# A nanobody at the surface of a Yersinia DUF930 protein

The target is a DUF930 domain-containing protein from Yersinia. Its site combines helices, strands and loops, mixing exposed hydrophobic side chains with charged ones.

Target sequence: MRLPVKHNIWLLLLFVNQLIASEPPPLTAGIQTRIDVAISQLYRAEERQIAIRWDNAKKVSEFICRPAALAEIQSKDFLKADRVFLGDNNQDSLSLTGQYHLTGSGEVRADNIWHDFTFQCDIDPVKGIVTYFNIILLP

Starting nanobody: QLQLVESGGGLVQAGGSMRLSCAASGSIRSYLQGWHRQAPGKQRELVAAISFGVTNYDDSVKGRFTISRDNTKNTVYLQMNSLKVEDTAVYYCARRGEIGDRTEYWGQGTQVTVSS

In silico complex, binder last:
Amino acid sequence: MRLPVKHNIWLLLLFVNQLIASEPPPLTAGIQTRIDVAISQLYRAEERQIAIRWDNAKKVSEFICRPAALAEIQSKDFLKADRVFLGDNNQDSLSLTGQYHLTGSGEVRADNIWHDFTFQCDIDPVKGIVTYFNIILLP
Amino acid sequence: QLQLVESGGGLVQAGGSMRLSCAASGSIRSYLQGWHRQAPGKQRELVAAISFGVTNYDDSVKGRFTISRDNTKNTVYLQMNSLKVEDTAVYYCARRGEIGDRTEYWGQGTQVTVSS
């Protein structure tokens, strides 16, 4: 019995590599708590069921960054904005780095015209509040 | 103003298949897109929803119905397979502009009739 160990070692190495690559990092407790509260307050059960299953970038964009985004855009008088969306229906439109740095694409409506932008949203990892938000309008 | 137009309804034999389409006119920025149905004498019920890569189905249609969106995000489909007489209803597409917003956009509905 001189060969079976070699065969099994190869299979174990492949399995370990797949496990290491598969999990996104968890949100901080502060951020997760704000998201959980926001989801619990959604009016419709189907919205709560969908939002619970969004990935972390979408949860952060919707419940942390977007509320600050509209207020920031309105206060700076960039546009006569009345609607803002962060990300789109494509999952790669948002990127969450380090649990508290969100970047991506977005859109703002002013005077019934939509304008595309890229954005950055930084979050206090303890309190779960936005500390920096900025957009760059696209041509 | 956003307008949603359903198409693809009609009469089909039990065990058959049908594809519904929901085209939107104008700009759609929505977090939830979906299909509802209302059978005679019943309340309107959610059938399927899609939002940002996540799908949700009523238990009565799981494994038989599939919601999908094309890459342009202006058209949403409902593929209905293994149809049952109980699936007979008016099917409505719906969209919501923002999550948690009470404002909804509804189509006019399309009749689906499944004959035994």
């Amino acid at each position: 019995m001189r060969l079976p160990v070699k065969h099994n070692i190869w299979l174990l190495l492949l399995f370990v590599n797949q496990l290491i690559a598969s999990e996104p990092p968890p949100l901080t407790a502060g951020i997760q708590t704000r998201i959980d509260v926001a989801i619990s307050q959604l009016y419709r059960a189907e919205e709560r069921q969908i939002a619970i299953r969004w990935d972390n970038a979408k949860k952060v964009s919707e419940f942390i960054c977007r509320p600050a985004a509209l207020a920031e855009i309105q206060s700076k008088d960039f546009l006569k904005a009345d609607r803002v969306f962060l990300g789109d229906n494509n999952q790669d439109s948002l990127s969450l780095t380090g649990q508290y740095h969100l970047t991506g694409s977005g859109e703002v409506r002013a005077d019934n015209i939509w304008h595309d932008f890229t954005f950055q949203c930084d979050i206090d990892p303890v309190k779960g509040i936005v500390t920096y938000f900025n957009i760059i309008l696209l041509p | 103003q956003l307008q949603l137009v359903e198409s693809g309804g009609g009469l089909v034999q039990a065990g058959g298949s049908m594809r519904l389409s929901c085209a939107a006119s104008g700009s759609i920025r929505s977090y939830l897109q979906g299909w509802h149905r209302q059978a005679p004498g019943k309340q309107r019920e959610l059938v399927a929803a899609i939002s940002f890569g996540v799908t949700n189905y009523d238990d009565s249609v799981k494994g038989r119905f599939t919601i999908s969106r094309d890459n342009t995000k202006n058209t949403v489909y409902l593929q209905m397979n293994s149809l049952k007489v109980e699936d007979t209803a008016v099917y409505y597409c719906a969209r919501r502009g923002e999550i948690g917003d009470r404002t909804e956009y509804w189509g006019q509905g399309t009749q689906v009739t499944v004959s035994s």

All structures and binding effects here are computed, with no experimental measurements behind them. Numbering is sequential along each chain rather than by an antibody scheme. Every replacement is in the binder, and each mutant is compared with the baseline, the best design so far.

## CDR2 and the charged side of CDR3

Q: What does F52Y do in CDR2?

A: It is predicted to stabilize the complex and becomes the baseline. Both rings rest against target W54, K58 and N89. Tyrosine gives up D88 but reaches N90, Q91 and L94, and hydrogen-bonds to the Q91 backbone. The added hydroxyl plausibly anchors the ring to this target loop.

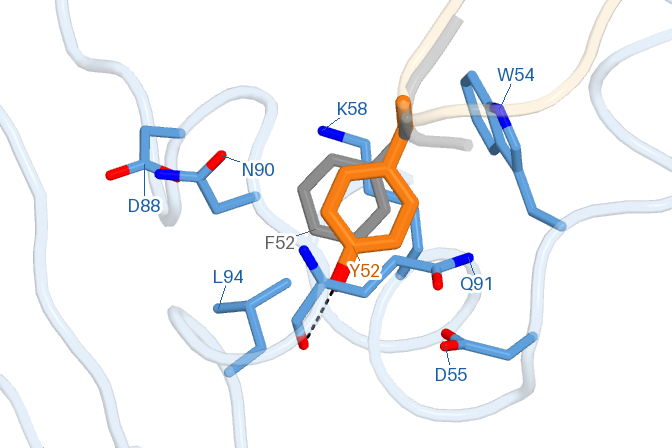
F52Y, with the old side chain gray, the new one orange, and target residues including W54, K58 and Q91 blue. Here and below, any dashes link polar atoms that lie close in one sampled model; the text counts only contacts that most of the models share.

Q: How does Y52E fare?

A: Predicted binding is much weaker. Glutamate forms a salt bridge with target K58 but loses tyrosine's other contacts, and binder S51 loses a hydrogen bond to target W54. One charge pair apparently cannot replace the ring.

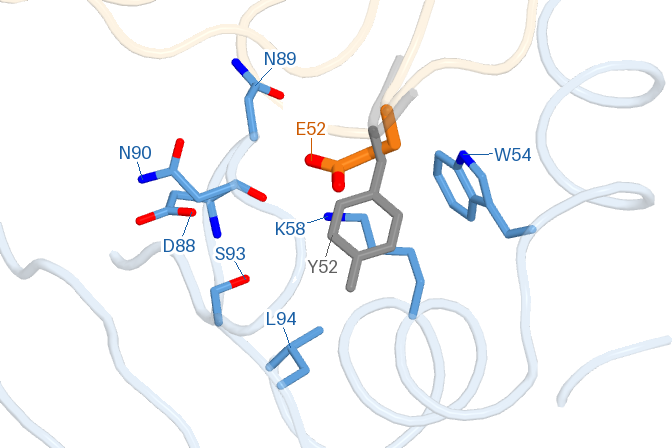
Y52E beside target W54, K58 and L94.

Q: What about R96H in CDR3?

A: Predicted binding is essentially unchanged, so arginine stays. Histidine still touches target R44 and removes the clash of positive charges there, but forfeits a salt bridge to target E47. The two effects may cancel.

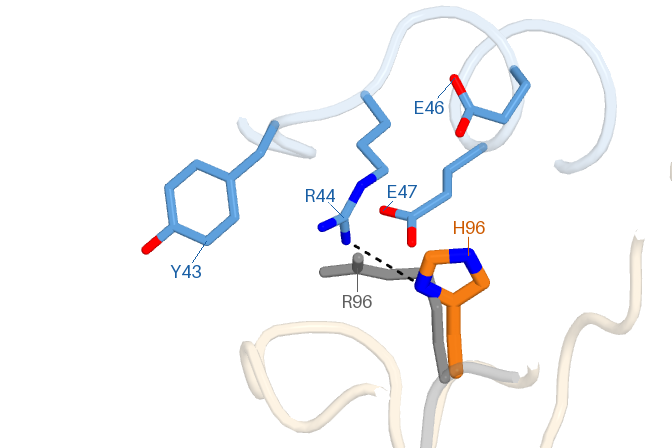
R96H near target R44, E46 and E47.

Q: What happens with Y52T?

A: It is predicted to destabilize the complex. Threonine touches target K58 and Q91 but loses W54, L94 and the Q91 hydrogen bond. Its hydroxyl probably sits on too short a side chain to imitate tyrosine's.

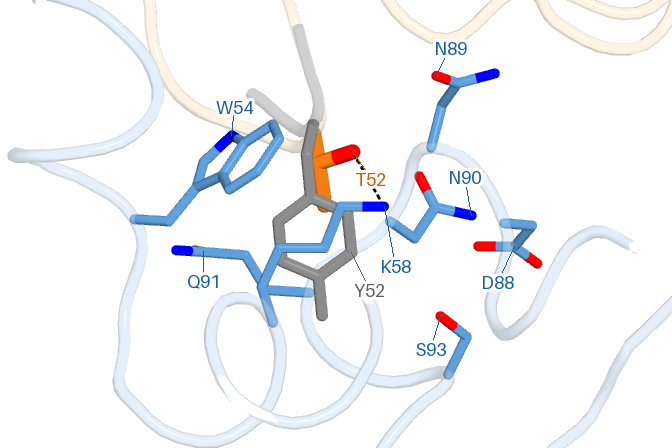
Y52T with target W54, K58 and Q91.

## The three loops around target W54

Q: How does S27F/S51Y/R102Y, one replacement per CDR, compare?

A: Predicted binding is weaker. Binder F27 trades a backbone hydrogen bond to target W114 for packing. Binder Y51 loses target I50 and one hydrogen bond to W54, while binder Y102 only grazes target Y43, where arginine made firm contact. No single replacement can be blamed.

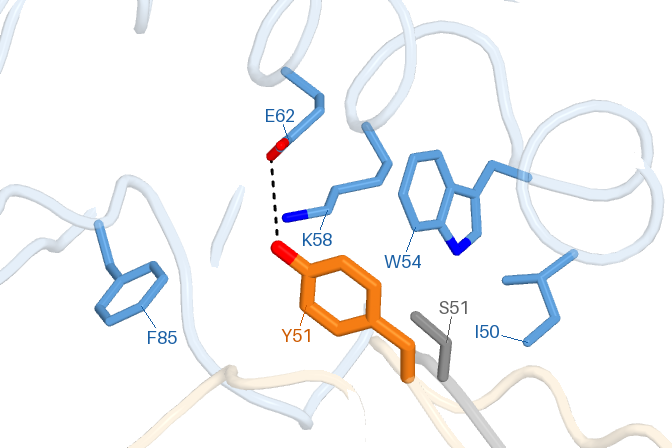
S51Y next to target I50 and W54.

Q: What comes of Y31N/L32Y/S51A, spanning CDR1 and CDR2?

A: Predicted binding is stronger, and all three carry forward. Binder position 31 gives up target E47 and W54, leaving only glancing contacts. Binder position 32 exchanges packing against target E47 and I50 for a hydrogen bond to E46, and binder A51 keeps just its backbone bond to target W54. Binder E98 also gains a salt bridge with target K58. The new polar pairings may outweigh the lost packing, but this mutant cannot apportion credit.

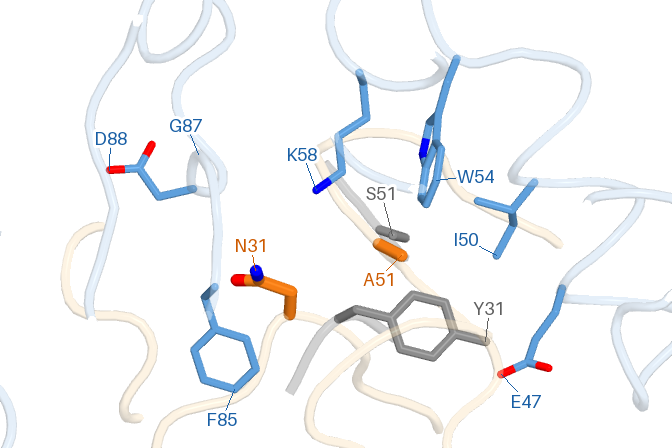
Y31N and S51A among target E47, I50, W54 and D88.

Q: What is the effect of I99H in CDR3?

A: It is predicted to destabilize the complex severely. Isoleucine lies against target L42, E47, I50 and W54. Histidine keeps only L42 of these, instead touching F63 and making a backbone hydrogen bond to R66. A polar ring seems ill suited to this largely hydrophobic patch.

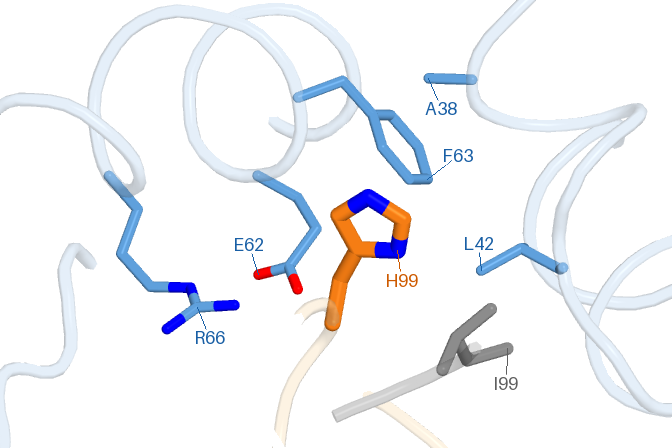
I99H near target L42, F63 and R66, with the old binder laid onto the new pose.

Q: And Y52I, back in CDR2?

A: Predicted binding weakens. Isoleucine retains target W54 and K58 but loses D88, N89, Q91 and L94. Hydrophobicity alone appears insufficient without tyrosine's reach.

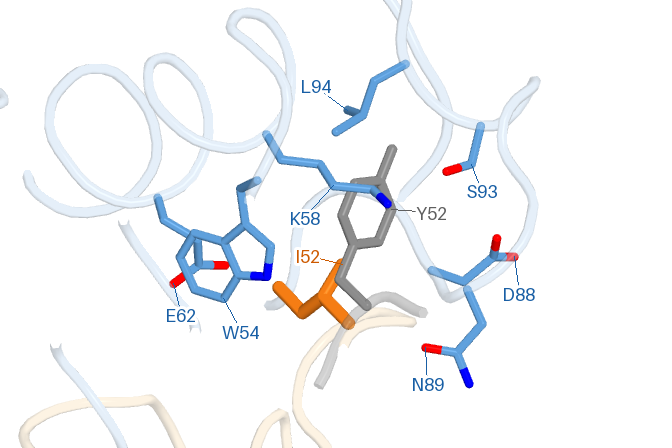
Y52I alongside target W54, K58, N89 and L94.

Q: What does A51S, which restores the starting serine, do?

A: It is predicted to stabilize the complex and joins the baseline. Serine keeps the backbone bond to target W54 and adds packing against it. Nearby, binder S30 gains a backbone hydrogen bond to target N89, and binder N31 settles against target D88. The earlier triple mutant therefore probably owed its advantage to position 31, 32 or both.

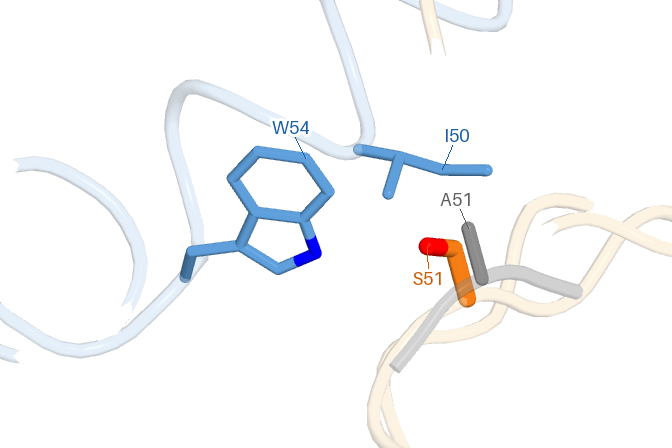
A51S with target I50 and W54.

## The helical face and the strand edge

Q: How does V54W/T55L/G100H turn out?

A: Predicted binding is far weaker. In the baseline, binder V54 nestles against target I50, R53 and W54, while binder T55 and G100 make backbone hydrogen bonds to target R53 and E47, respectively. Larger side chains may crowd this close fit, but the mutant cannot be placed reliably, so its contacts are unknown.

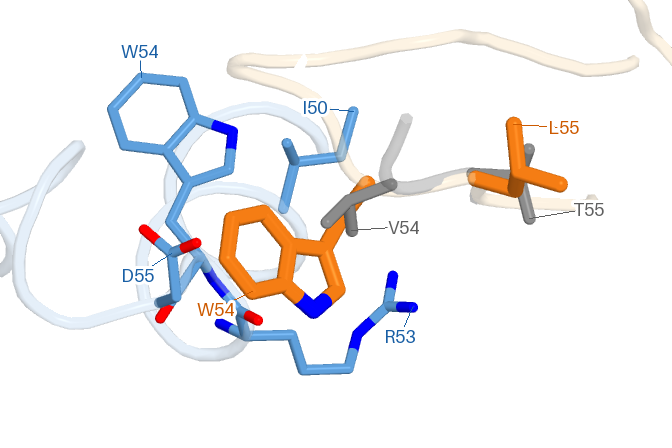
V54W and T55L near target I50, R53 and W54, with the mutant laid onto the earlier design's pose.

Q: What follows from S27Y in CDR1?

A: Predicted stability holds about level, and serine stays. Where serine only brushes target W114, tyrosine rests on it and hydrogen-bonds to target E107. However, binder R29 loses its own W114 contact and binder D101 loses a salt bridge to target R66, possibly offsetting the gains.

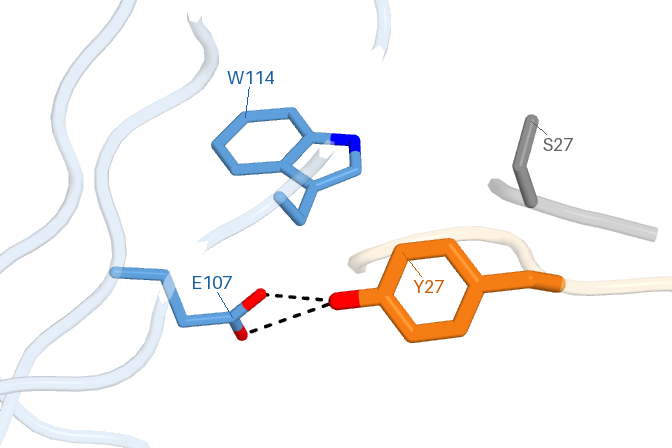
S27Y beside target E107 and W114.

Q: What about N56A in CDR2?

A: It makes little difference to predicted binding, so asparagine remains. Alanine keeps target I50 and drops E46, suggesting that the latter contact contributes little.

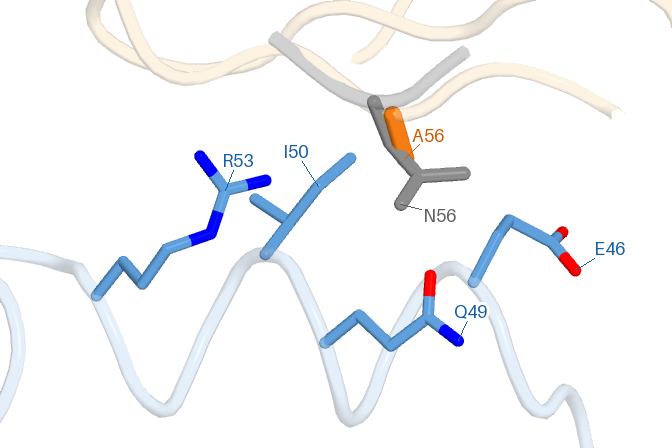
N56A near target E46, Q49 and I50.

## Where CDR1 and CDR2 meet the target

Q: How does N31S/S51G/Y52G compare?

A: This mutant is predicted to destabilize the complex greatly. Binder S31 has no consistent partner, G51 keeps only its backbone bond to target W54, and G52 makes just faint contact. Removing the ring fits the earlier losses at position 52, and two glycines may loosen the loop, but the effects are not separated here.

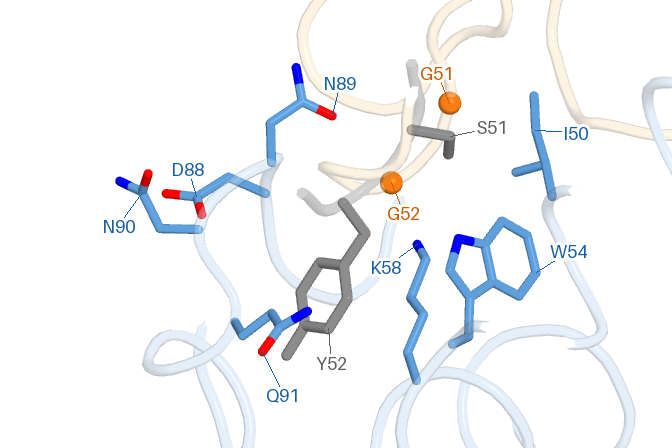
Y52G and S51G with target I50, W54, K58 and Q91.

Q: What does N31S do alone?

A: Predicted binding is weaker. Serine loses asparagine's contact with target D88, and binder S30 loses its backbone bond to target N89. CDR3 salt bridges also rearrange. Asparagine may help hold CDR1 against this target loop.

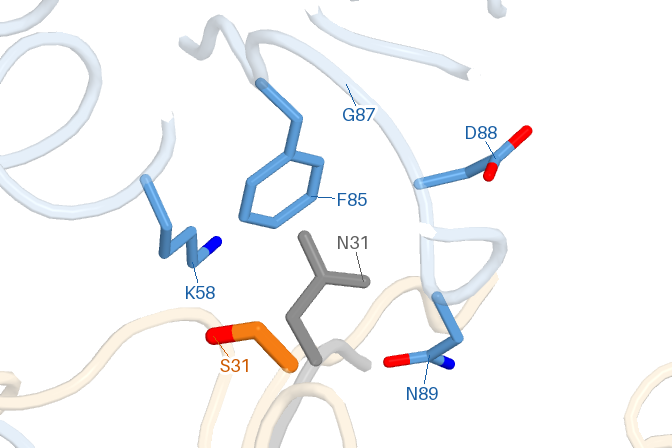
N31S near target K58, D88 and N89.

Q: What is the result of V54L in CDR2?

A: Predicted binding is much weaker. Leucine keeps target R53 and W54 but loses I50, and binder S51 loses both its packing and its backbone bond to target W54. One extra carbon and a different branch point seem enough to unseat the loop.

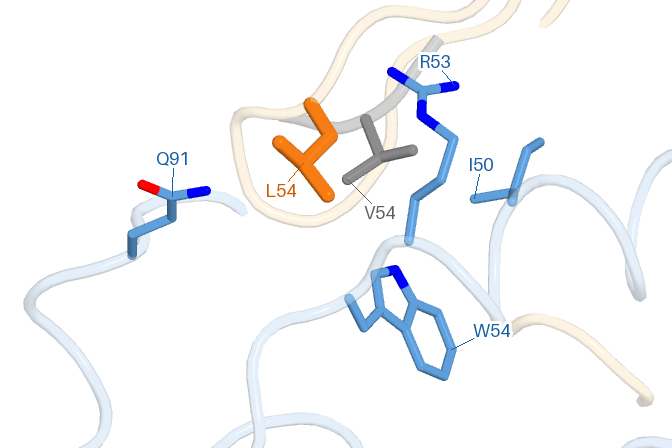
V54L against target I50, R53 and W54.

## The whole interface

The best design carries Y31N/L32Y/F52Y, and its predicted binding is far stronger than that of the starting nanobody.

Final sequence: QLQLVESGGGLVQAGGSMRLSCAASGSIRSNYQGWHRQAPGKQRELVAAISYGVTNYDDSVKGRFTISRDNTKNTVYLQMNSLKVEDTAVYYCARRGEIGDRTEYWGQGTQVTVSS

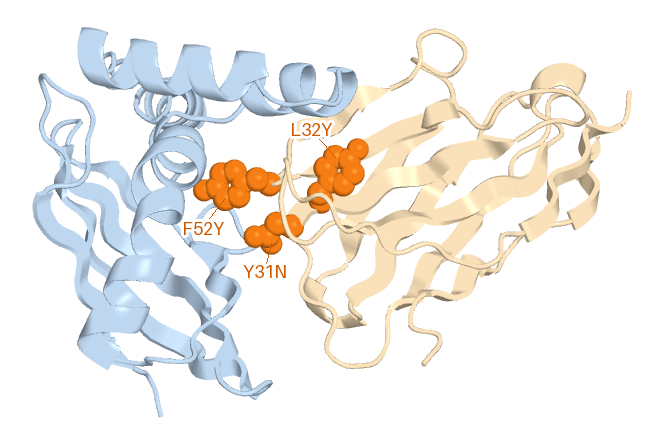
The final complex, with the target pale blue, the binder pale orange and side chains that differ from the start as orange spheres.

The predictions favor a close fit around target W54. At binder position 52 they prefer tyrosine, which spans from that tryptophan to the target Q91 backbone. They also favor serine at 51, compact valine at 54 and hydrophobic isoleucine at 99. In CDR1, asparagine at 31 beats serine, while tyrosine at 32 hydrogen-bonds to target E46 but is never tested alone.

Binder positions 27, 56 and 96 tolerate the single replacements tried, without predicted gain. The predictions argue against removing the ring at 52, enlarging 54 or putting histidine at 99, even when a new salt bridge or hydrogen bond comes in exchange.